The target is an XkdX family protein from Bacillales: MAETLRQRLVRGYAYSIFVDGMRTFSGTNDSYHQEIKQYAAENFTVEQLDNALAKGWITQREYDDTVALRITDPEDPAIIQV

The starting antibody Fv, with its heavy (HC) and light (LC) chains each numbered sequentially, is: VH: QVQLVQSGAEVKKPGASVKVSCKAFGYTSTRVIMHWVRQAPGQGLEWVGWIFTHNGATKYAQKFQGRVTMTRDTSISTAYMELSRLRSDDTAVYYCARPNEEHYAGVLAVWGQGTMVTVSS VL: DIQMTQSPSSVSASVGDRVTIACRASQDISNSLNWYQQRPGKAPQLLIYAADTLESGVPSRFSGSGSGTDFTLTINSLQPEDFATYYCQQSYDNPLTFGGGTKLEIK

This is the structural model for those sequences.
């Protein structure tokens, strides 16, 4: 299915927050927050999520919420088993 | 409600090593940036470094690079800081500290009680 | 490294006074500035994070302001328990760095 306008906005926000560090959750309308976390959990590596936390781009809660949404997949080289 | 409890005071001779522990109690993520900060008697606060407890990644202040090692044991919610080749100017209280849920990783919201390390001949 | 300069290094004040402590960063750190209180013999305690956000449980007489390079902690009516040392700390970039501290003493 083609990506909707809302889905494109969510993708843009997710990259800006987790990859570029140019936007914060607090500076983004609350109605998008869950979708942004879901997008990041599905589309970014654990190393990217770890970097966003360590760089101070997201709060501890935002990181934990996003990590909790990830599907554990032993075939994904980005997944670190604890 | 998170609490950090550190190991007890240590007295060391120059050239020795010390390993300080910091155990977390209460609700804690295994994926936190834990900081270590020291304070020499009568002096200010000095950042030593941090460890990311999930993957063991570390960052150390330049002056400690090569003498400090930070590790963790996630099975007992404990972080460690080891400082080697001790000298008298390493005499300080060593603190662990971490953010809470609402904070960015560099905010030191929860502190351990501190561990006095005395280095004397 | 980002240098943090606090002033004054010490201040004498009376209960009920308004006290202002300044902190200056050597480069723009946006609002990534935190304030701590340390009582003698105790660990530091977070007062304010993100320049102006009061930590839960901290009395409202404490406030923070500023962004960029210049930051201020204000205590609006000193209480006996406020006599302590205060530190600013930047969390913009590694290594994390602290100001030199401001000792607040009873006059």
């Amino acid at each position: 299915m083609a990506e909707t306008l809302r889905q494109r906005l969510v993708r843009g926000y997710a990259y800006s927050i987790f990859v570029d560090g140019m936007r914060t959750f607090s500076g983004t309308n609350d109605s998008y927050h869950q979708e942004i976390k879901q997008y990041a959990a599905e589309n970014f590596t654990v190393e990217q999520l770890d970097n966003a936390l360590a760089k101070g781009w997201i709060t501890q809660r935002e990181y934990d919420d996003t990590v909790a949404l990830r599907i554990t997949d032993p075939e994904d080289p980005a997944i670190i088993q604890v | 409600q998170v609490q950090l409890v550190q190991s007890g005071a240590e007295v060391k001779k120059p050239g020795a090593s010390v390993k300080v522990s910091c155990k977390a109690f209460g609700y804690t993520s295994t994926r936190v940036i834990m900081h270590w900060v020291r304070q020499a008697p009568g002096q200010g606060l000095e950042w030593v470094g941090w460890i990311f407890t999930h993957n063991g990644a570390t960052k150390y202040a330049q002056k400690f690079q090569g003498r400090v090692t930070m590790t963790r044991d996630t099975s007992i919610s404990t972080a460690y800081m080891e400082l080697s080749r001790l000298r008298s100017d390493d005499t300080a209280v060593y603190y662990c500290a971490r953010p809470n849920e609402e904070h960015y990783a560099g905010v030191l919201a929860v502190w351990g009680q501190g561990t006095m390390v005395t280095v004397s001949s | 490294d980002i240098q943090m300069t606090q002033s004054p290094s010490s201040v004498s004040a009376s209960v009920g006074d308004r006290v202002t402590i300044a902190c200056r960063a050597s480069q723009d750190i946006s609002n990534s500035l935190n304030w701590y209180q340390q009582r003698p013999g105790k660990a530091p305690q977070l007062l304010i994070y993100a320049a102006d956000t009061l930590e839960s449980g901290v009395p409202s007489r404490f406030s923070g302001s500023g962004s960029g390079t210049d930051f201020t902690l204000t205590i609006n009516s000193l209480q006996p328990e406020d006599f302590a040392t205060y530190y600013c700390q930047q969390s913009y970039d590694n290594p994390l760095t602290f100001g030199g501290g401001t000792k607040l003493e009873i006059k």

All structures and changes in binding described here are predictions, not measurements.

The first mutant, HC F52R with HC E101Y, is predicted to bind far more weakly than the starting baseline. In the baseline, HC Phe52 lies against target Asp50, Leu53 and Tyr63, and HC Glu101 forms a salt bridge and a backbone hydrogen bond with target Arg61. The mutant cannot be placed reliably on the target, so its contacts are unknown and neither edit can be blamed alone. Both are discarded.

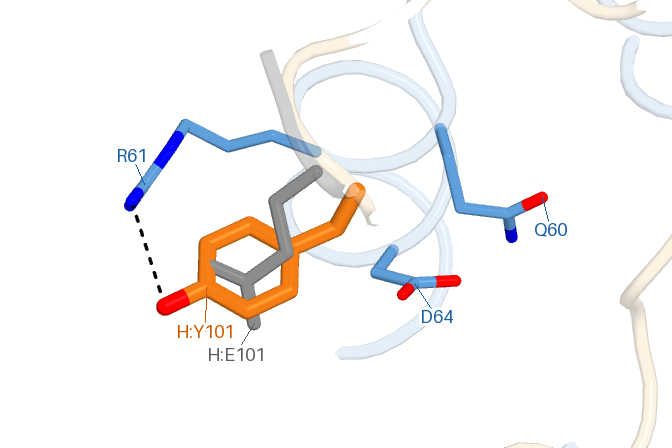
HC E101Y is shown with target Gln60, Arg61 and Asp64, with the old side chain in gray, the new one in orange and target residues in blue. Here and below, any dashes link polar atoms that lie close in one sampled model; a bond that most other predictions lack is treated as absent in the text.

Combining HC H54N with HC E102L is predicted to weaken binding, and the baseline stands. HC His54 only grazes the target, whereas Asn54 hydrogen-bonds to target Asp50. However, HC Asn55 loses its own bond to that aspartate, and HC Arg31 loses one to target Tyr63, which may outweigh the gain. HC position 102 stays at the margin of target Thr59 and Arg61.

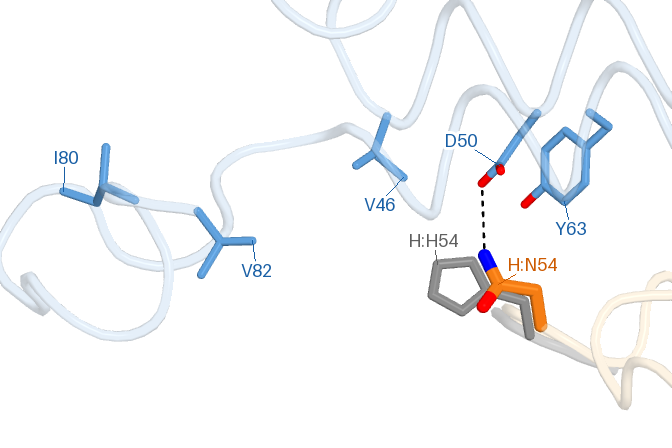
HC H54N is shown with target Val46, Asp50 and Tyr63.

The LC N94E mutant ranks higher and becomes the baseline. In CDR-L3, Asn94 has no lasting contact with the target, and Glu94 merely brushes target Ala54. The added negative charge finds no evident partner, so the contacts do not explain the gain.

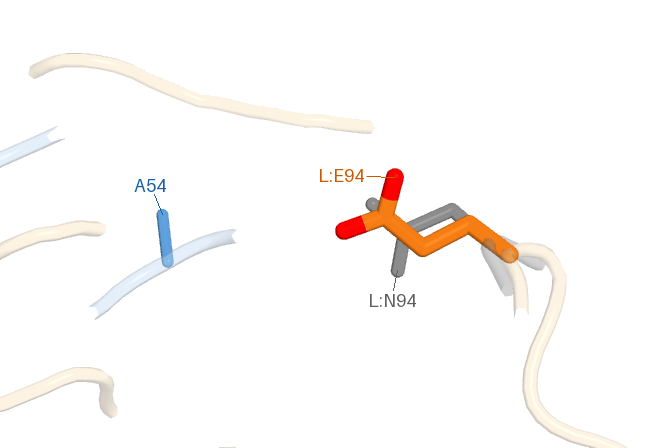
LC N94E is shown with target Ala54.

HC A105L is predicted to weaken binding greatly and is rejected. The methyl group of HC Ala105, in CDR-H3, rests on target Leu53, and with leucine there the model finds no dependable binding arrangement. Although leucine is also hydrophobic, the space probably cannot accommodate its bulk.

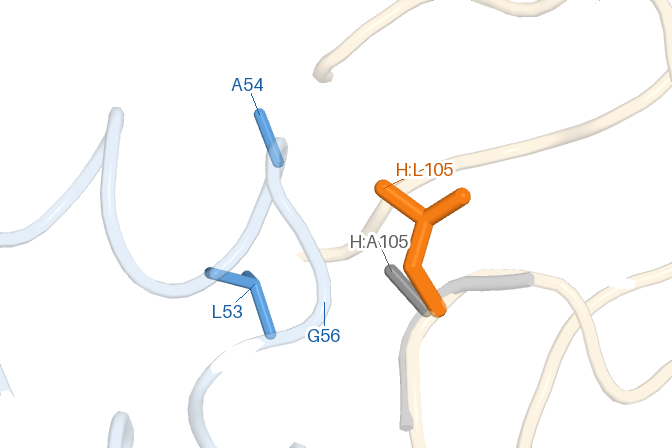
HC A105L is shown with target Leu53, Ala54 and Gly56.

With HC T28I and HC N55K, the antibody is predicted to bind more tightly, and both edits enter the baseline. HC Thr28 makes no persistent contact, but Ile28 packs against target Ile80 and Val82 and forms a backbone hydrogen bond with Ile80. Its CDR-H1 neighbors also engage this C-terminal stretch: HC Gly26 bonds to the backbone of target Val82, and HC Tyr27 lies against target Ile79 and Gln81. In CDR-H2, HC Lys55 trades the asparagine's hydrogen bond to target Asp50 for a salt bridge with target Glu47. Either the strand pairing or the charge pairing could supply the gain.

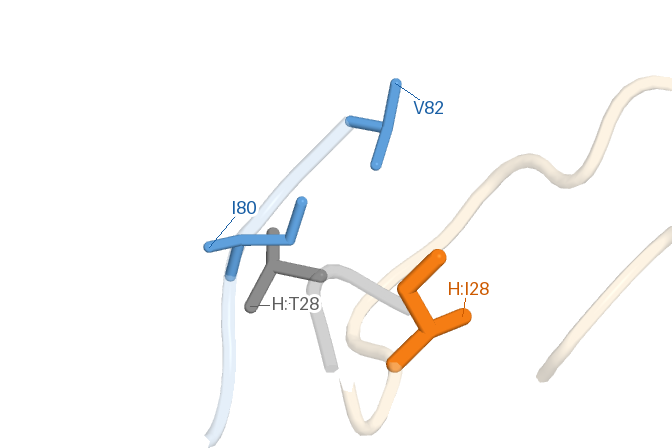
HC T28I is shown with target Ile80 and Val82, with the old binder laid onto the new pose.

The pair HC F52R and HC E101R ranks far lower and is dropped. HC Arg52 forms a salt bridge with target Asp50 but gives up the phenyl ring's packing on target Leu53 and Tyr63. HC Arg101 pairs with target Asp64 and Asp65, yet puts a positive charge beside target Arg61, where glutamate offered a complementary one. Elsewhere, HC Thr30 gains contact with target Ile79 and HC Ser29 loses a hydrogen bond to target Gln60. The new salt bridges apparently cannot make up for lost aromatic packing, charge repulsion or both.

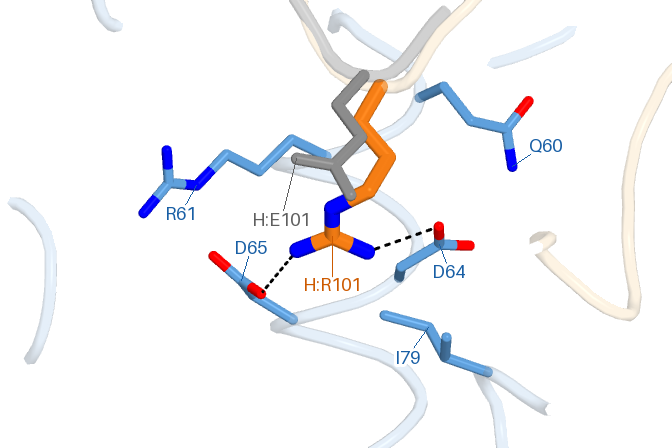
HC E101R is shown with target Arg61, Asp64, Asp65 and Ile79.

The mutant carrying HC I28V and HC I33V is inferior by the score, so both isoleucines stay. Each edit shortens a CDR-H1 side chain by one carbon. HC Val28 keeps the backbone bond to target Ile80 but no longer packs against Ile80 or Val82, while HC Val33 preserves the contact with target Ala54. This points to position 28, although the pair does not isolate it.

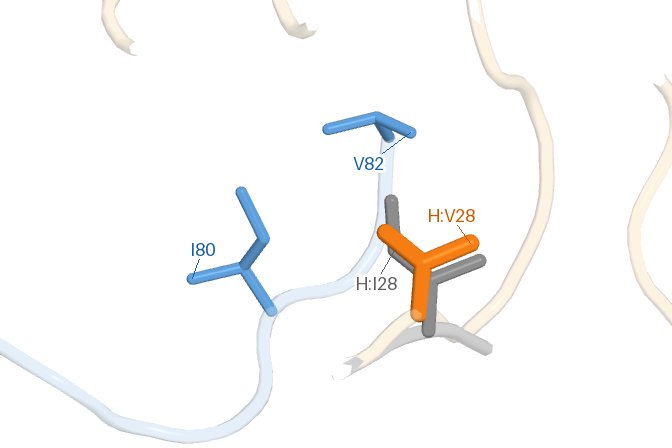
HC I28V is shown with target Ile80 and Val82.

Together, HC T30G and HC A105D are predicted to weaken binding sharply, and neither is kept. HC Thr30 hydrogen-bonds to the backbone of target Pro77 and Ala78 and packs against Ala78 and Ile80; glycine retains only a glancing contact with Ile80. HC residues 26 to 28 also lose contacts with the target strand, suggesting that the threonine steadies the loop. HC Asp105 loses alanine's packing on target Leu53 and brings a charge to a nonpolar patch, where shedding water is likely to be costly.

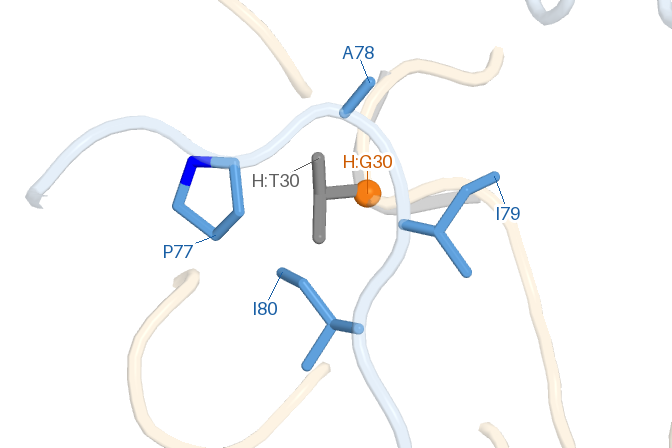
HC T30G is shown with target Pro77, Ala78, Ile79 and Ile80.

HC N100G leaves predicted binding about the same and is not adopted. Asparagine and glycine at this CDR-H3 position both only skim target Gln60. HC Glu102 gains a salt bridge with target Arg61, without evident net benefit.

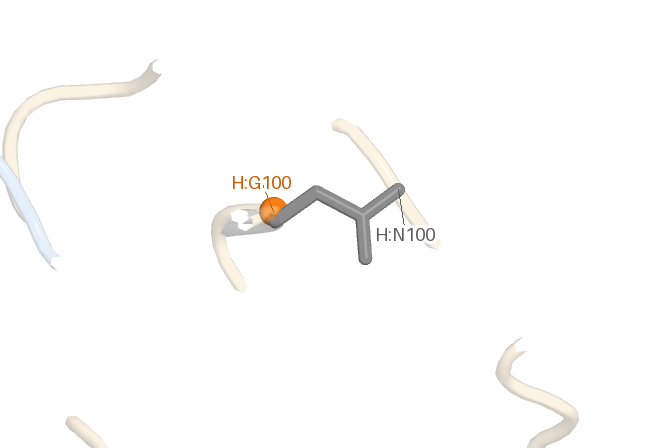
HC N100G is shown with no target residue close enough to be drawn.

HC Y27R with HC M34N is predicted to strengthen binding, and this mutant becomes the baseline. HC Arg27 keeps the tyrosine's packing on target Ile79, presumably through the aliphatic part of its side chain, but loses the contact with target Gln81. HC position 34 has no stable target contact as either methionine or asparagine. The contacts leave the improvement unexplained, and it cannot be assigned to either edit.

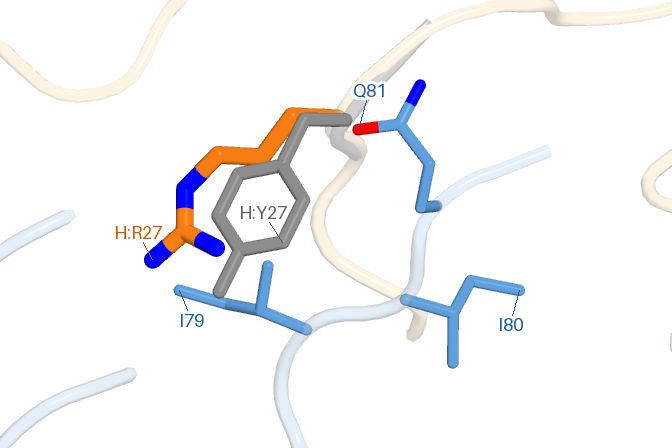
HC Y27R is shown with target Ile79, Ile80 and Gln81.

The HC G26I mutant is predicted to bind much more weakly and is set aside. HC Gly26 forms a backbone hydrogen bond with target Val82, whereas Ile26 is disengaged. The loss spreads along the loop, as HC Arg27 releases target Ile79 and HC Ile28 releases target Ile80. New hydrogen bonds from HC Arg31 to target Pro77 and from HC His54 to target Asp76 do not compensate. Glycine may permit a backbone shape or close approach that the strand pairing requires.

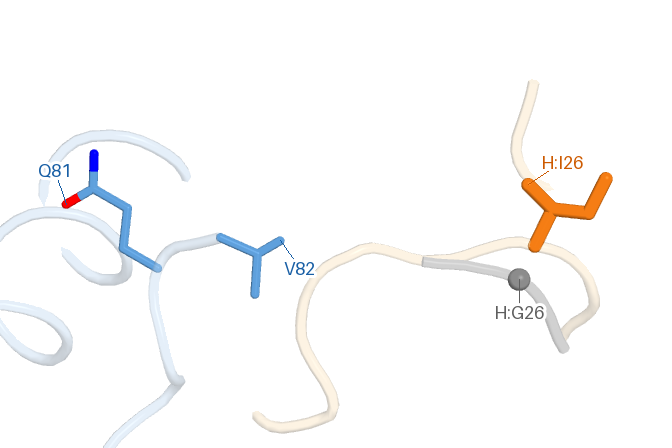
HC G26I is shown with target Gln81 and Val82.

The combination of HC G26S and HC R31M is far inferior by the score, leaving the baseline unchanged. With HC Ser26, the same strand contacts disappear as with isoleucine, which suggests that even a small side chain is disruptive. HC Met31 still contacts target Gln60 and Tyr63 but lacks the arginine's packing on target Val67 and its salt bridge with target Asp76, so it may add to the loss.

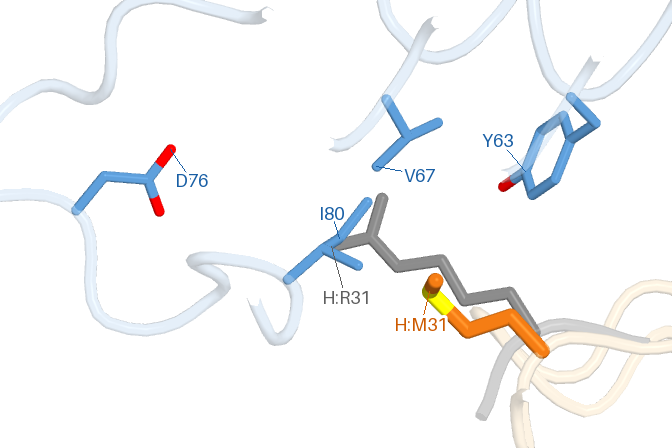
HC R31M is shown with target Tyr63, Val67, Asp76 and Ile80.

A mutant with HC N100Y and HC E101Y ranks lower and is not carried forward. HC Tyr100, like the asparagine, makes only marginal contact with target Gln60. HC Tyr101 keeps the backbone bond and packing with target Arg61 but cannot form the salt bridge. In CDR-H2, HC Phe52 loses its packing on target Leu53 and Tyr63, and HC His54 switches from target Asp50 to Asp76. The added bulk may shift the overall fit, so the missing salt bridge need not be the cause.

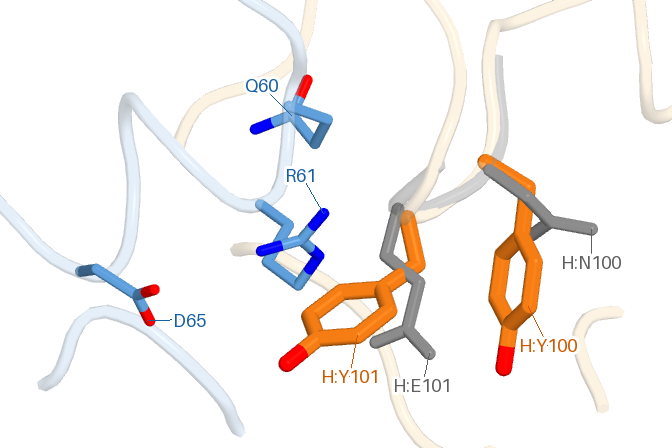
HC N100Y and HC E101Y are shown with target Gln60, Arg61 and Asp65.

On its own, HC F52D is predicted to weaken binding severely, and phenylalanine is retained. The mutant yields no trustworthy complex from which to read contacts. Aspartate removes the ring that covers target Leu53 and Tyr63 and would put a negative charge near target Asp50. Since both mutants with arginine here also rank far lower, loss of hydrophobic packing is a plausible common cause.

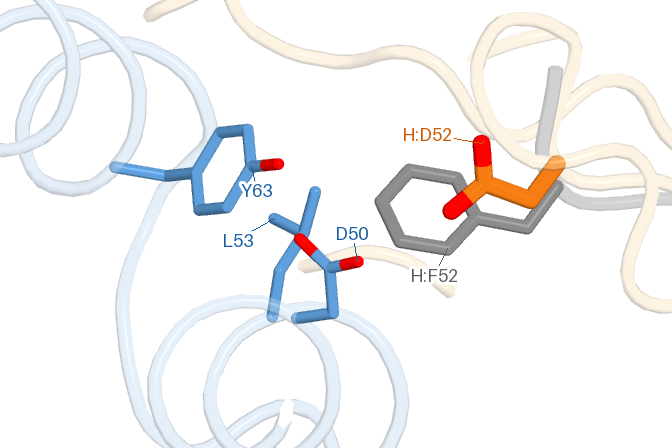
HC F52D is shown with target Asp50, Leu53 and Tyr63, with the mutant laid onto the earlier design's pose.

With HC Y104G, the antibody is predicted to bind more weakly, so the tyrosine stays. HC Tyr104 spreads across the target loop of Gly56, Trp57, Ile58 and Thr59, while glycine scarcely reaches the last two. HC Ala105 gains contact with target Ala54, but HC Phe52 loses target Tyr63, and HC His54 again trades target Asp50 for Asp76. Removal of the broad aromatic surface probably accounts for the decline.

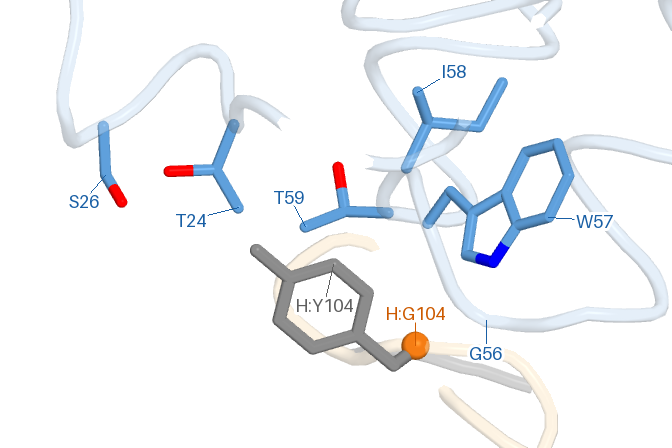
HC Y104G is shown with target Gly56, Trp57, Ile58 and Thr59.

The HC S29A and HC E101Q mutant ranks about level with the baseline, which is retained. HC Ala29 still packs against target Gln60 but lacks the serine's hydrogen bond to target Asp64. HC Gln101 loses the salt bridge with target Arg61, keeps the backbone bond and packing there, and adds a hydrogen bond to target Asp64. Either the new bond offsets the losses or the lost interactions contribute little.

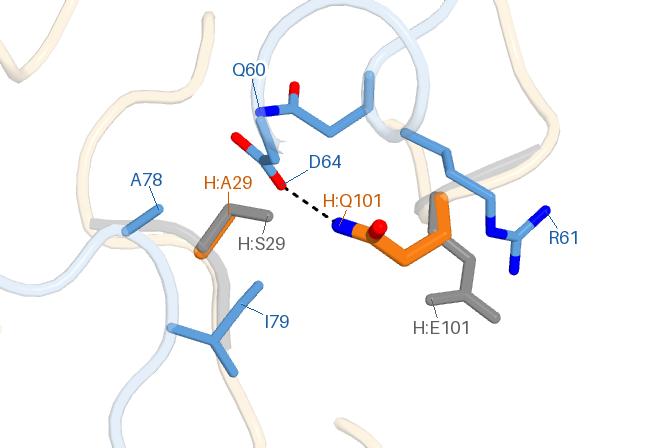
HC S29A and HC E101Q are shown with target Gln60, Arg61 and Asp64.

HC N100Q makes no appreciable difference to predicted binding and is not kept. The longer amide, like the original, has only a faint contact with target Gln60. Together with the glycine result, this suggests that the side chain matters little to the interface.

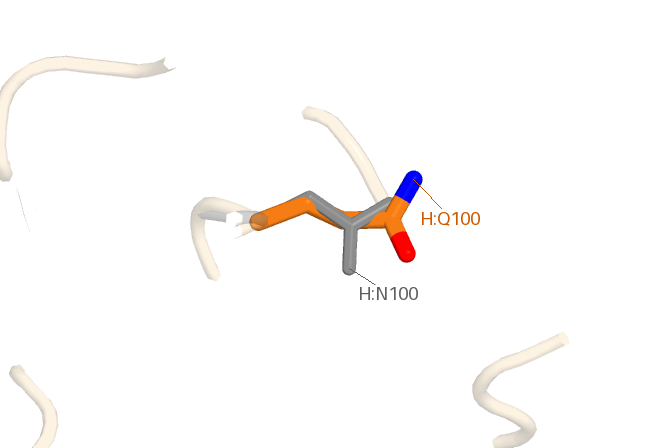
HC N100Q is shown without target residues, as none is close enough to be drawn.

Pairing HC R27H with HC E102Y gives a mutant that ranks far lower, and both edits are discarded. HC Arg27 lies against target Ile79, whereas the shorter His27 only grazes target Val82. HC Tyr102 remains peripheral to target Thr59 and loses the glutamate's slight contact with target Arg61. Lost packing and reduced attraction to that arginine may both contribute, but these modest changes do not fully explain so large a drop.

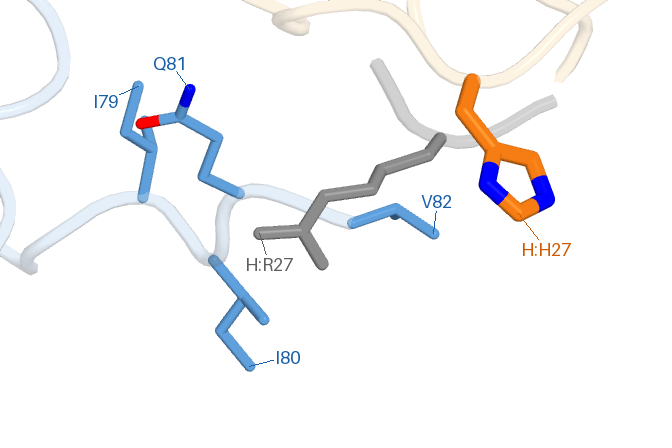
HC R27H is shown with target Ile79, Ile80, Gln81 and Val82.

The best design overall carries LC N94E and HC Y27R, T28I, M34N and N55K. It is predicted to bind far more tightly than the starting antibody, and its interface is modelled with confidence.

Its sequence is: VH: QVQLVQSGAEVKKPGASVKVSCKAFGRISTRVINHWVRQAPGQGLEWVGWIFTHKGATKYAQKFQGRVTMTRDTSISTAYMELSRLRSDDTAVYYCARPNEEHYAGVLAVWGQGTMVTVSS VL: DIQMTQSPSSVSASVGDRVTIACRASQDISNSLNWYQQRPGKAPQLLIYAADTLESGVPSRFSGSGSGTDFTLTINSLQPEDFATYYCQQSYDEPLTFGGGTKLEIK

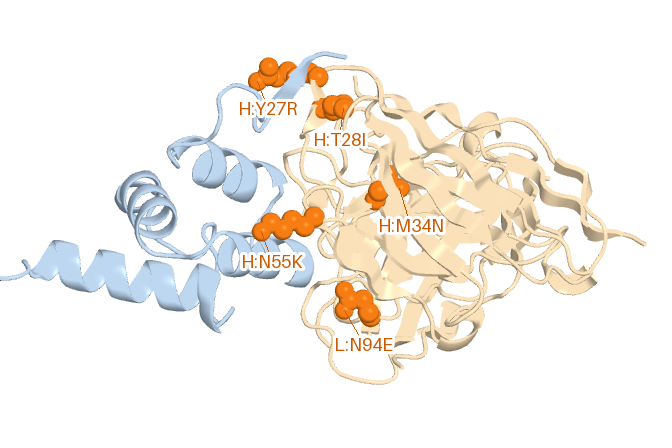
The whole final complex is shown with the target in pale blue, the binder in pale orange and the side chains that differ from the start as orange spheres.

The predictions favor a binder whose CDR-H1 pairs with the target's C-terminal stretch, from Pro77 to Val82. That pairing appears best served by glycine at HC 26, a long side chain reaching target Ile79 at HC 27, isoleucine at HC 28 and a hydrogen-bonding threonine at HC 30. On the neighboring helices and loop, they favor an aromatic ring at HC 52 against target Leu53 and Tyr63, another at HC 104 over target Gly56 to Thr59, and a small nonpolar residue at HC 105.

Around this packing, the favored design pairs HC Arg31 with target Asp76, HC Lys55 with target Glu47 and HC Glu101 with target Arg61, although glutamine at HC 101 is tolerated alongside alanine at HC 29. LC Glu94 is favored for no clear structural reason, and HC 100 accepts glycine or glutamine. The predictions argue against a side chain at HC 26, charge at HC 52, bulk at HC 105 and removal of the ring at HC 104. On the weaker evidence of paired edits, they also disfavor histidine at HC 27, shorter side chains at HC 28 and 30, arginine or tyrosine at HC 101, and aspartate at HC 105.